The target is poly-beta-1,6-N-acetyl-D-glucosamine synthase, or possibly one domain of it. The site combines the loop and strand at the start of its chain with a helix and neighbouring loops, offering both side chains and exposed backbone.

Target sequence: METKDSYFISVIIPAYNEEKTVAEIIAKVAAVDLNKEIIVVNDGSTDSTLSVLEGIKDKYGLKIINLPENRGKGFAIRKGIQKSRGDIILTQDADLETDPSEYHKILEPILSGRTKIVFGSRFLGKINKMNKFNYIGNRLLTALANILYGIKITDEATVYKVFMRSVLDGIELKANRFELCPELVAKFAKRRYKIIEVPISFQGRSKNEGKKVRLRDGFAAIWTLLKYRFTE

Starting nanobody (VHH): QLQLVESGGGLVQAGGSLRLSCTASGRTGRMGWFRQGPGKEREFVALILVRSGYIYYADSVKGRFTISRDNAKNTLYLQMNSLKSEDTAVYYCAAVPASSKPGAEFDYWGKGTRVTVSS

Backbone model:
């Protein structure tokens, strides 16, 4: 019988060159007993990511959006949101650094009506490795966001930004790369939405396996926070 | 129109137990318990997703309170053990109808049942 709980979640998974992890993370997402759809945006991968996705598509009922070239994580997420039908948007990276078994804990503040926006905070939870420059960079961005927008968050760059779709009413997301995170923070805070943080686990990759955040991405994030403070 | 009727409140000594009940007049998608203590804002206690049976608790009651549901009686329960003076509040049952639009908030509330925990 198709009697559903009174919510539906769109899990958006941007994927770029994650052939080694994408199948496992999707299996973990699918194993979470929640009323959800899984939308994977293949962001122009050059490895076997797409063939892995096609091989498990029917098993998990995936919606696969295939981009012919890499357009950036922010673009991929925006495309996933555009094609989604859920009343709750949940972003999930295609690696294994975060744990979908924690979805119930992350969703509780929305399901109980305490907020429309939840951020998973690695710094309120347990971190089992983090690149030192990423740690320092995120702390600086978070401090800047708090000062500029008068908010009190601990993890600006978190993967787990979870929110009601209705929060995006009247918001046009424009970021194509990592600046989507600060764009979301800026636009949510400027509209005075309440953001609740939930502790999450984080398992950092080894240096040989991890992606590197470039210095220019940090400056783009800083500029994004400054730009939206004074425009709109 | 979904109606919710709570019962089971009362006076109990610290360390004691109490069981609250909430009968719903129609099918529900989510049901939960909230409480409002003297001079405080209403706060979340526990909820259940009716279809999946998944249960969420506030940290302050975890391990002491148990939420459950009897499908045949269309009744939600809250078993409250090891009660503390901080648990003194009016307890409200809340629900979202099964036929609600996705993402609906808790719009249906009972009148509440008073729980007083004496030291």
């Amino acid at each position: 019988m198709e009697t559903k709980d009174s919510y539906f979640i769109s899990v958006i998974i941007p994927a770029y060159n994650e052939e080694k992890t994408v199948a496992e993370i999707i299996a973990k997402v699918a194993a979470v007993d929640l009323n959800k759809e899984i939308i994977v945006v293949n962001d122009g991968s050059t490895d076997s990511t797409l063939s892995v996705l096609e091989g498990i598509k029917d098993k998990y009922g995936l919606k696969i959006i295939n981009l012919p070239e890499n357009r950036g994580k922010g673009f991929a997420i925006r495309k996933g949101i555009q094609k989604s039908r859920g009343d709750i948007i949940l972003t999930q990276d295609a690696d294994l650094e975060t744990d979908p078994s924690e979805y119930h804990k992350i969703l509780e503040p929305i399901l109980s009506g305490r907020t429309k926006i939840v951020f998973g905070s690695r710094f309120l939870g347990k971190i089992n490795k983090m690149n030192k420059f990423n740690y320092i960079g995120n702390r600086l961005l978070t401090a800047l966001a708090n000062i500029l927008y008068g908010i009190k968050i601990t993890d600006e760059a978190t993967v787990y930004k979870v929110f009601m779709r209705s929060v995006l009413d009247g918001i046009e997301l424009k970021a194509n790369r990592f600046e989507l995170c600060p764009e979301l923070v800026a636009k949510f805070a400027k509209r005075r939405y309440k953001i609740i943080e939930v502790p999450i686990s984080f398992q950092g990759r080894s240096k040989n396996e991890g992606k590197k955040v470039r210095l220019r991405d940090g400056f783009a994030a800083i500029w994004t926070l400054l730009k939206y403070r004074f425009t709109e | 129109q979904l109606q919710l009727v709570e019962s089971g409140g009362g006076l109990v000594q610290a360390g004691g137990s109490l069981r609250l009940s909430c009968t719903a007049s129609g099918r529900t998608g989510r049901m939960g318990w909230f409480r409002q203590g003297p001079g405080k804002e209403r706060e979340f206690v526990a909820l259940i997703l009716v279809r999946s049976g998944y249960i969420y608790y506030a940290d302050s009651v975890k391990g002491r309170f148990t939420i459950s549901r009897d499908n045949a009686k269309n009744t939600l329960y809250l078993q409250m053990n090891s009660l503390k003076s901080e648990d003194t509040a009016v307890y409200y049952c809340a629900a979202v109808p099964a036929s609600s639009k996705p993402g609906a908030e808790f719009d249906y509330w009972g009148k509440g049942t008073r729980v007083t925990v004496s030291s």

Numbering runs sequentially along each chain rather than following an antibody scheme. Nothing here is measured: all structures and binding effects are computational predictions.

Initially, binder Phe44, Leu47, Tyr54, Tyr56 and Phe106 lie against the target helix spanning His104 to Ser112. Binder Leu49, Arg51, Val96 and Gly103 meet the target's N-terminal loop, and binder Arg30 reaches both regions. Each candidate mutates the parent sequence, meaning the best design so far.

## Candidate 1: L49G/R51Y

Within the binder, the L49G/R51Y change decreases predicted affinity. In the parent sequence, Leu49 rests on target Tyr7, while Arg51 lies against target Lys4 and hydrogen-bonds through its backbone to target Asp5. The mutant cannot be placed reliably. Glycine's lack of a side chain may cost the Tyr7 packing, but either mutation could be responsible.

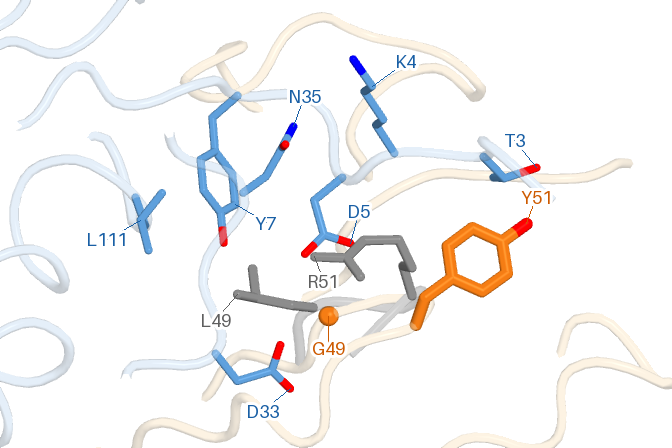
L49G/R51Y is overlaid on the parent's pose near target Lys4, Asp5 and Tyr7, with old side chains gray, new ones orange and target residues blue. Here and below, any dashes link polar atoms that lie close in one sampled model; the text counts only contacts that most of the models share.

## Candidate 2: Y54S/G103Y

When Y54S/G103Y is introduced, modelled binding is weakened. Previously, Tyr54 leans on target His104, and Gly103 shares a backbone hydrogen bond with target Ser6; afterwards, no dependable complex emerges. Serine probably offers the histidine too little surface, and tyrosine may crowd the close approach that glycine permits.

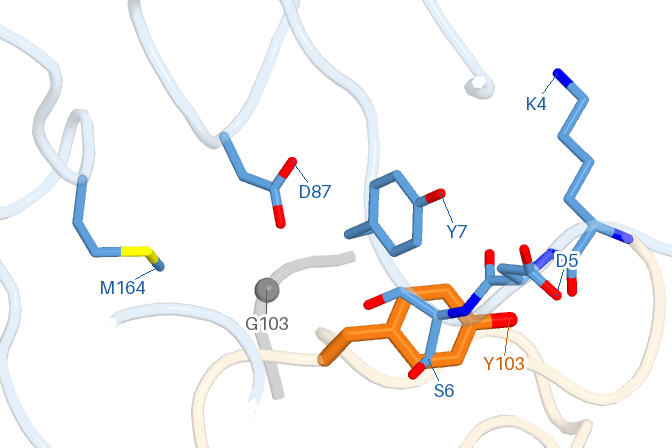
G103Y is overlaid on the parent's pose near target Ser6, Tyr7 and Asp87.

## Candidate 3: A98P/P102R

With A98P/P102R, predicted binding comes out stronger, and both mutations carry forward. In CDR3, the binder's third variable loop, Pro98 presses against target Lys4, which alanine only grazes. Arg102 merely brushes target Asp87 and Met164, giving up proline's packing on Asp87, while binder Arg51 gains contact with target Thr3. Because proline restricts the backbone, relocating it may reshape the loop favorably.

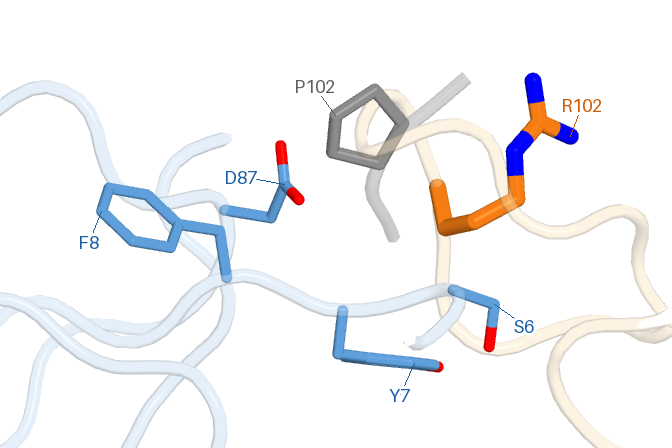
P102R appears beside target Ser6, Tyr7, Phe8 and Asp87.

## Candidate 4: G29D/Y54T

For G29D/Y54T, computed affinity declines steeply from the parent sequence. Asp29, in CDR1, makes firmer contact with target Ser6 than glycine does, but binder Val96 loses its own contact there. Thr54, in CDR2, scarcely reaches target His104. These losses apparently outweigh the gains, which include a salt bridge between binder Arg102 and target Asp87.

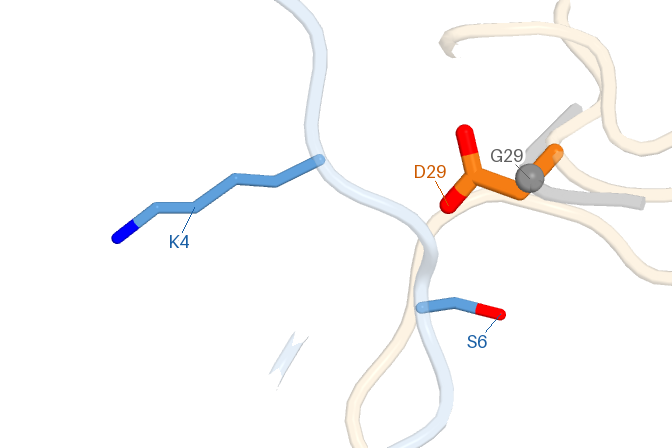
G29D is shown with target Lys4 and Ser6.

## Candidate 5: R30N/S52D

Given R30N/S52D, the binder is expected to bind far worse. In this parent's model, Arg30 only skims target Ser6, Tyr7 and Leu111, and Ser52 skims target Asp5 and Asp33. Such light contacts explain little, and the mutant's placement is uncertain. Asparagine may lack the necessary reach, or Asp52 may repel the target's aspartates.

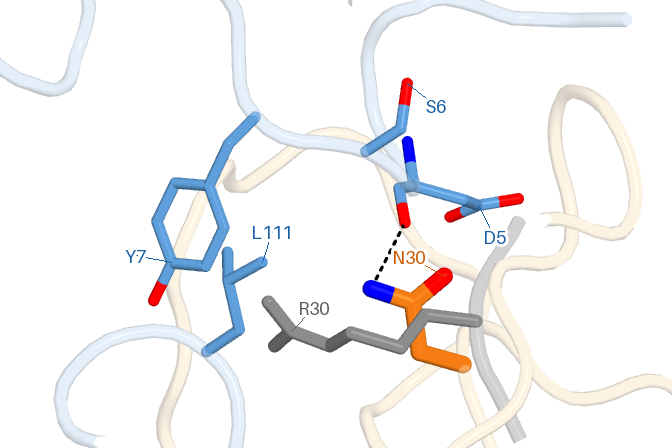
R30N appears near target Asp5, Ser6, Tyr7 and Leu111.

## Candidate 6: S99Y/S100H

The S99Y/S100H change in CDR3 hardly alters predicted affinity, so the parent sequence stays. The serines make little or no contact. Tyr99 just grazes target Lys4 and Ser6, and His100 does likewise with target Tyr7 and Asp87, so the rings presumably bury too little surface to matter.

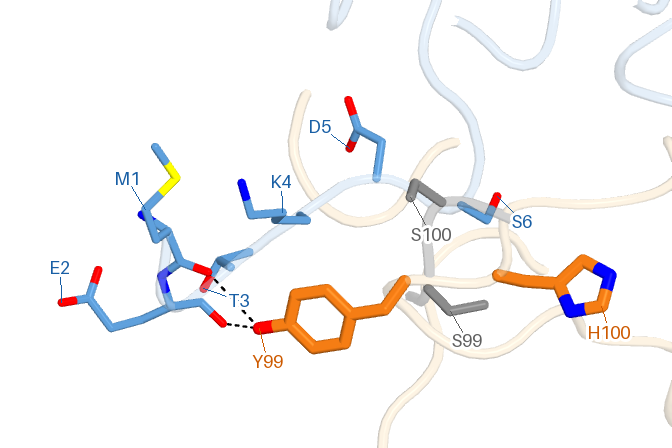
S99Y/S100H is shown near target Met1 through Ser6, with the parent overlaid on the new pose.

## Candidate 7: V50L/A104G

When V50L/A104G enters the parent sequence, modelled binding improves, and both mutations are kept. Val50 hardly reaches target Asp5, whereas Leu50 forms a backbone hydrogen bond to it and rests on target Thr3. Binder position 104 switches its backbone partner from target Gly113 to Ser6. Binder Arg30 also gains hydrogen bonds to the target backbone at Asp5 and Ser6. Together, these changes suggest a closer fit along the N-terminal loop.

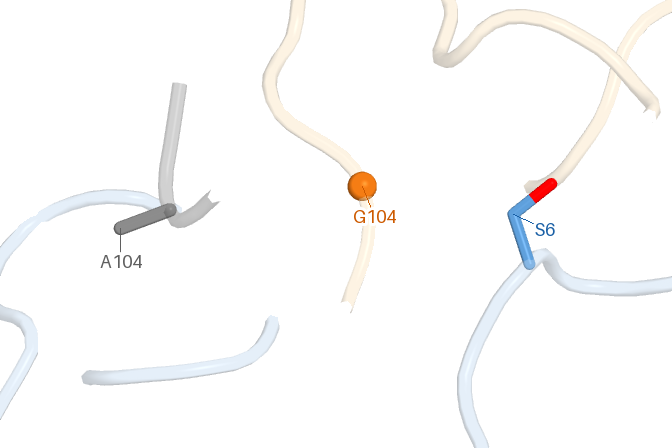
A104G is shown beside target Ser6, with the parent overlaid on the new pose.

## Candidate 8: S99D/K101S

With S99D/K101S, computed binding is about equal to that of the parent sequence, which is retained. Before and after, binder positions 99 and 101 only brush target Ser6 and Asp87, respectively. Their charges probably face mostly solvent.

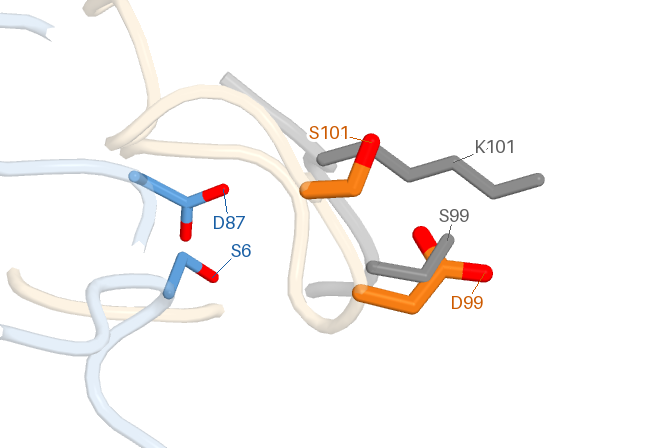
S99D/K101S appears with target Ser6 and Asp87.

## Candidate 9: Y54H/P97H

For Y54H/P97H, predicted affinity shows no real departure from the parent sequence, and neither mutation is kept. His54 preserves ring packing against target His104 and adds a hydrogen bond, while His97 retains proline's backbone hydrogen bond to target Ser6. Binder Phe44 loses contact with target Arg114, so small gains and losses may cancel.

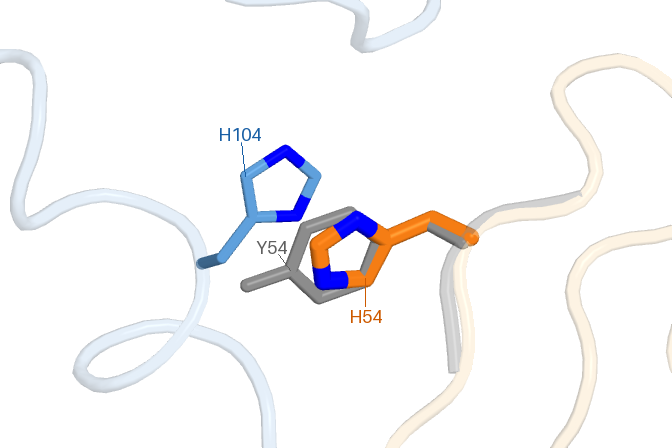
Y54H is shown against target His104.

## Candidate 10: L50V/R102P

If given L50V/R102P, the binder is expected to bind far worse. Leu50's contacts with target Thr3 and Asp5 seem a likelier loss than Arg102's faint ones, though no trustworthy pose confirms this. Both mutations restore starting residues, which suggests that their effect depends on the Pro98 and Gly104 now in the binder.

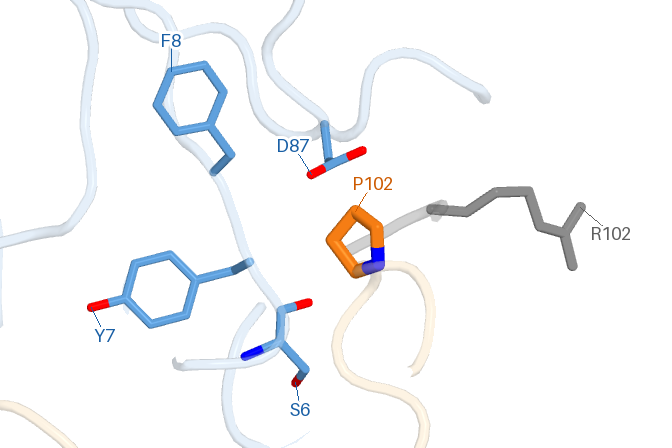
R102P appears beside target Ser6, Tyr7, Phe8 and Asp87.

## Candidate 11: L50F/Y54L

The L50F/Y54L change sharply decreases predicted affinity, leaving no reliable model of the complex. Phenylalanine may be too bulky where Leu50 meets target Thr3 and Asp5, and leucine cannot reproduce Tyr54's flat ring against target His104. The two effects cannot be separated.

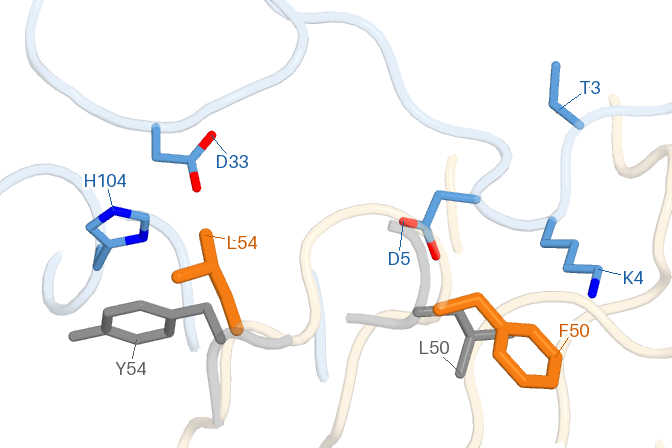
L50F/Y54L is shown with target Thr3, Asp5 and His104.

## Candidate 12: I55P/S100F

Introducing I55P/S100F improves modelled binding, and the pair joins the parent sequence. Ser100 only grazes target Ser6, but Phe100 nestles among target Met1, Ser6, Tyr7, Phe8 and Asp87. Binder Leu47 also regains contact with target Ser112. Burial of the hydrophobic ring is the likeliest explanation, and the smaller, more polar histidine tried earlier achieves no such fit. Binder position 55 has no consistent contact either way, although proline could help indirectly.

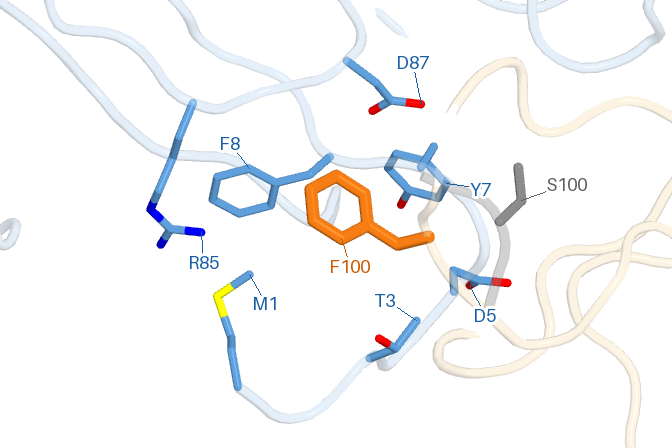
S100F appears with target Met1, Tyr7, Phe8 and Asp87.

## Candidate 13: R30H/F106S

With R30H/F106S, predicted binding comes out much weaker. In the parent, Arg30 hydrogen-bonds to the target backbone at Ser6 and Leu111, while Phe106 covers target Ser112. The mutant has no convincing placement. Histidine is probably too short to bridge loop and helix, and serine would give up most of the ring's packing.

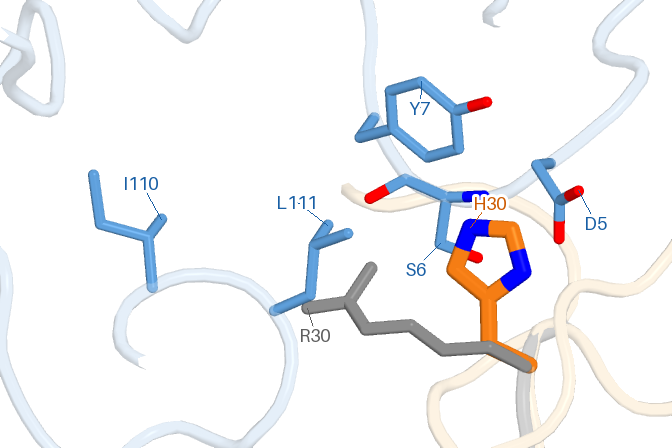
R30H is overlaid on the parent's pose near target Ser6, Tyr7 and Leu111.

## Candidate 14: L49S/F106Q

For L49S/F106Q, computed affinity falls far below that of the parent sequence. There, Leu49 sits against target Asp5 and Tyr7, and Phe106 against target Ser112. The new contacts cannot be assigned confidently, but both polar replacements plausibly sacrifice hydrophobic packing.

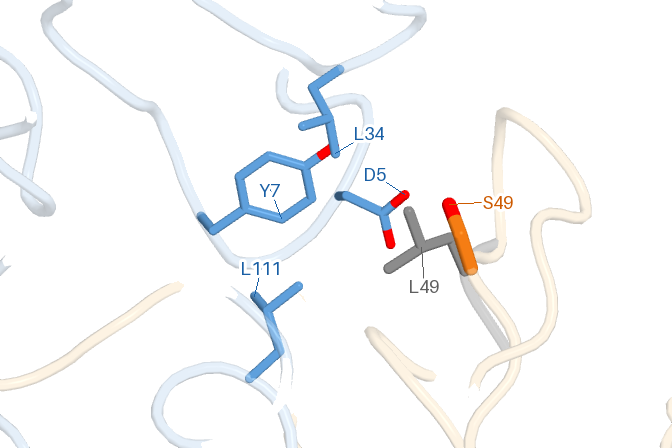
L49S is overlaid on the parent's pose near target Asp5, Tyr7 and Leu111.

## What the target favors

The best design is candidate 12, which carries V50L/I55P/A98P/S100F/P102R/A104G. It is predicted to bind far better than the start, with a confidently modelled interface.

Final sequence: QLQLVESGGGLVQAGGSLRLSCTASGRTGRMGWFRQGPGKEREFVALILLRSGYPYYADSVKGRFTISRDNAKNTLYLQMNSLKSEDTAVYYCAAVPPSFKRGGEFDYWGKGTRVTVSS

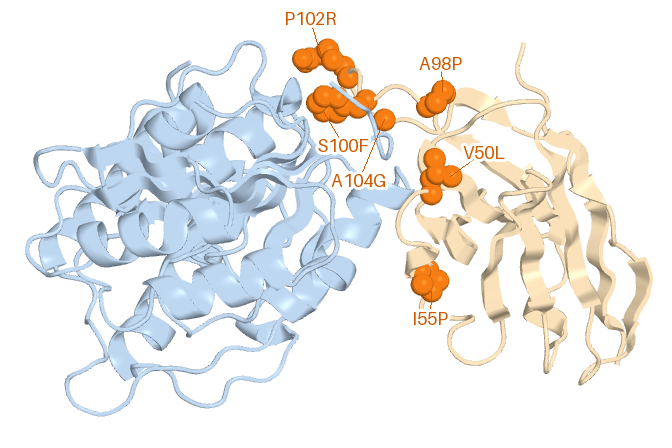
The final complex shows the target in pale blue, the binder in pale orange and the mutated side chains as orange spheres.

Along the target's N-terminal loop, the predictions favor backbone hydrogen bonds, from binder positions 50 and 51 to target Asp5 and from 97 and 99 to target Ser6. Around these, they favor leucines at binder positions 49 and 50, a hydrophobic ring at 100, and the long Arg30 linking loop to helix. Binder Pro98, Arg102 and Gly104 may help through loop shape.

Against the helix, the models favor aromatic rings at binder positions 54 (tyrosine or histidine) and 106, alongside Phe44, Leu47 and Tyr56, which are never varied. Binder positions 99 and 101 appear tolerant.

Because mutations come in pairs, these individual preferences remain inferences. With that caution, the predictions disfavor shortening binder Arg30, placing small or polar residues at 49 or 106, removing the ring at 54, putting large rings at 50 or 103, and adding negative charge near target Asp5 and Asp33.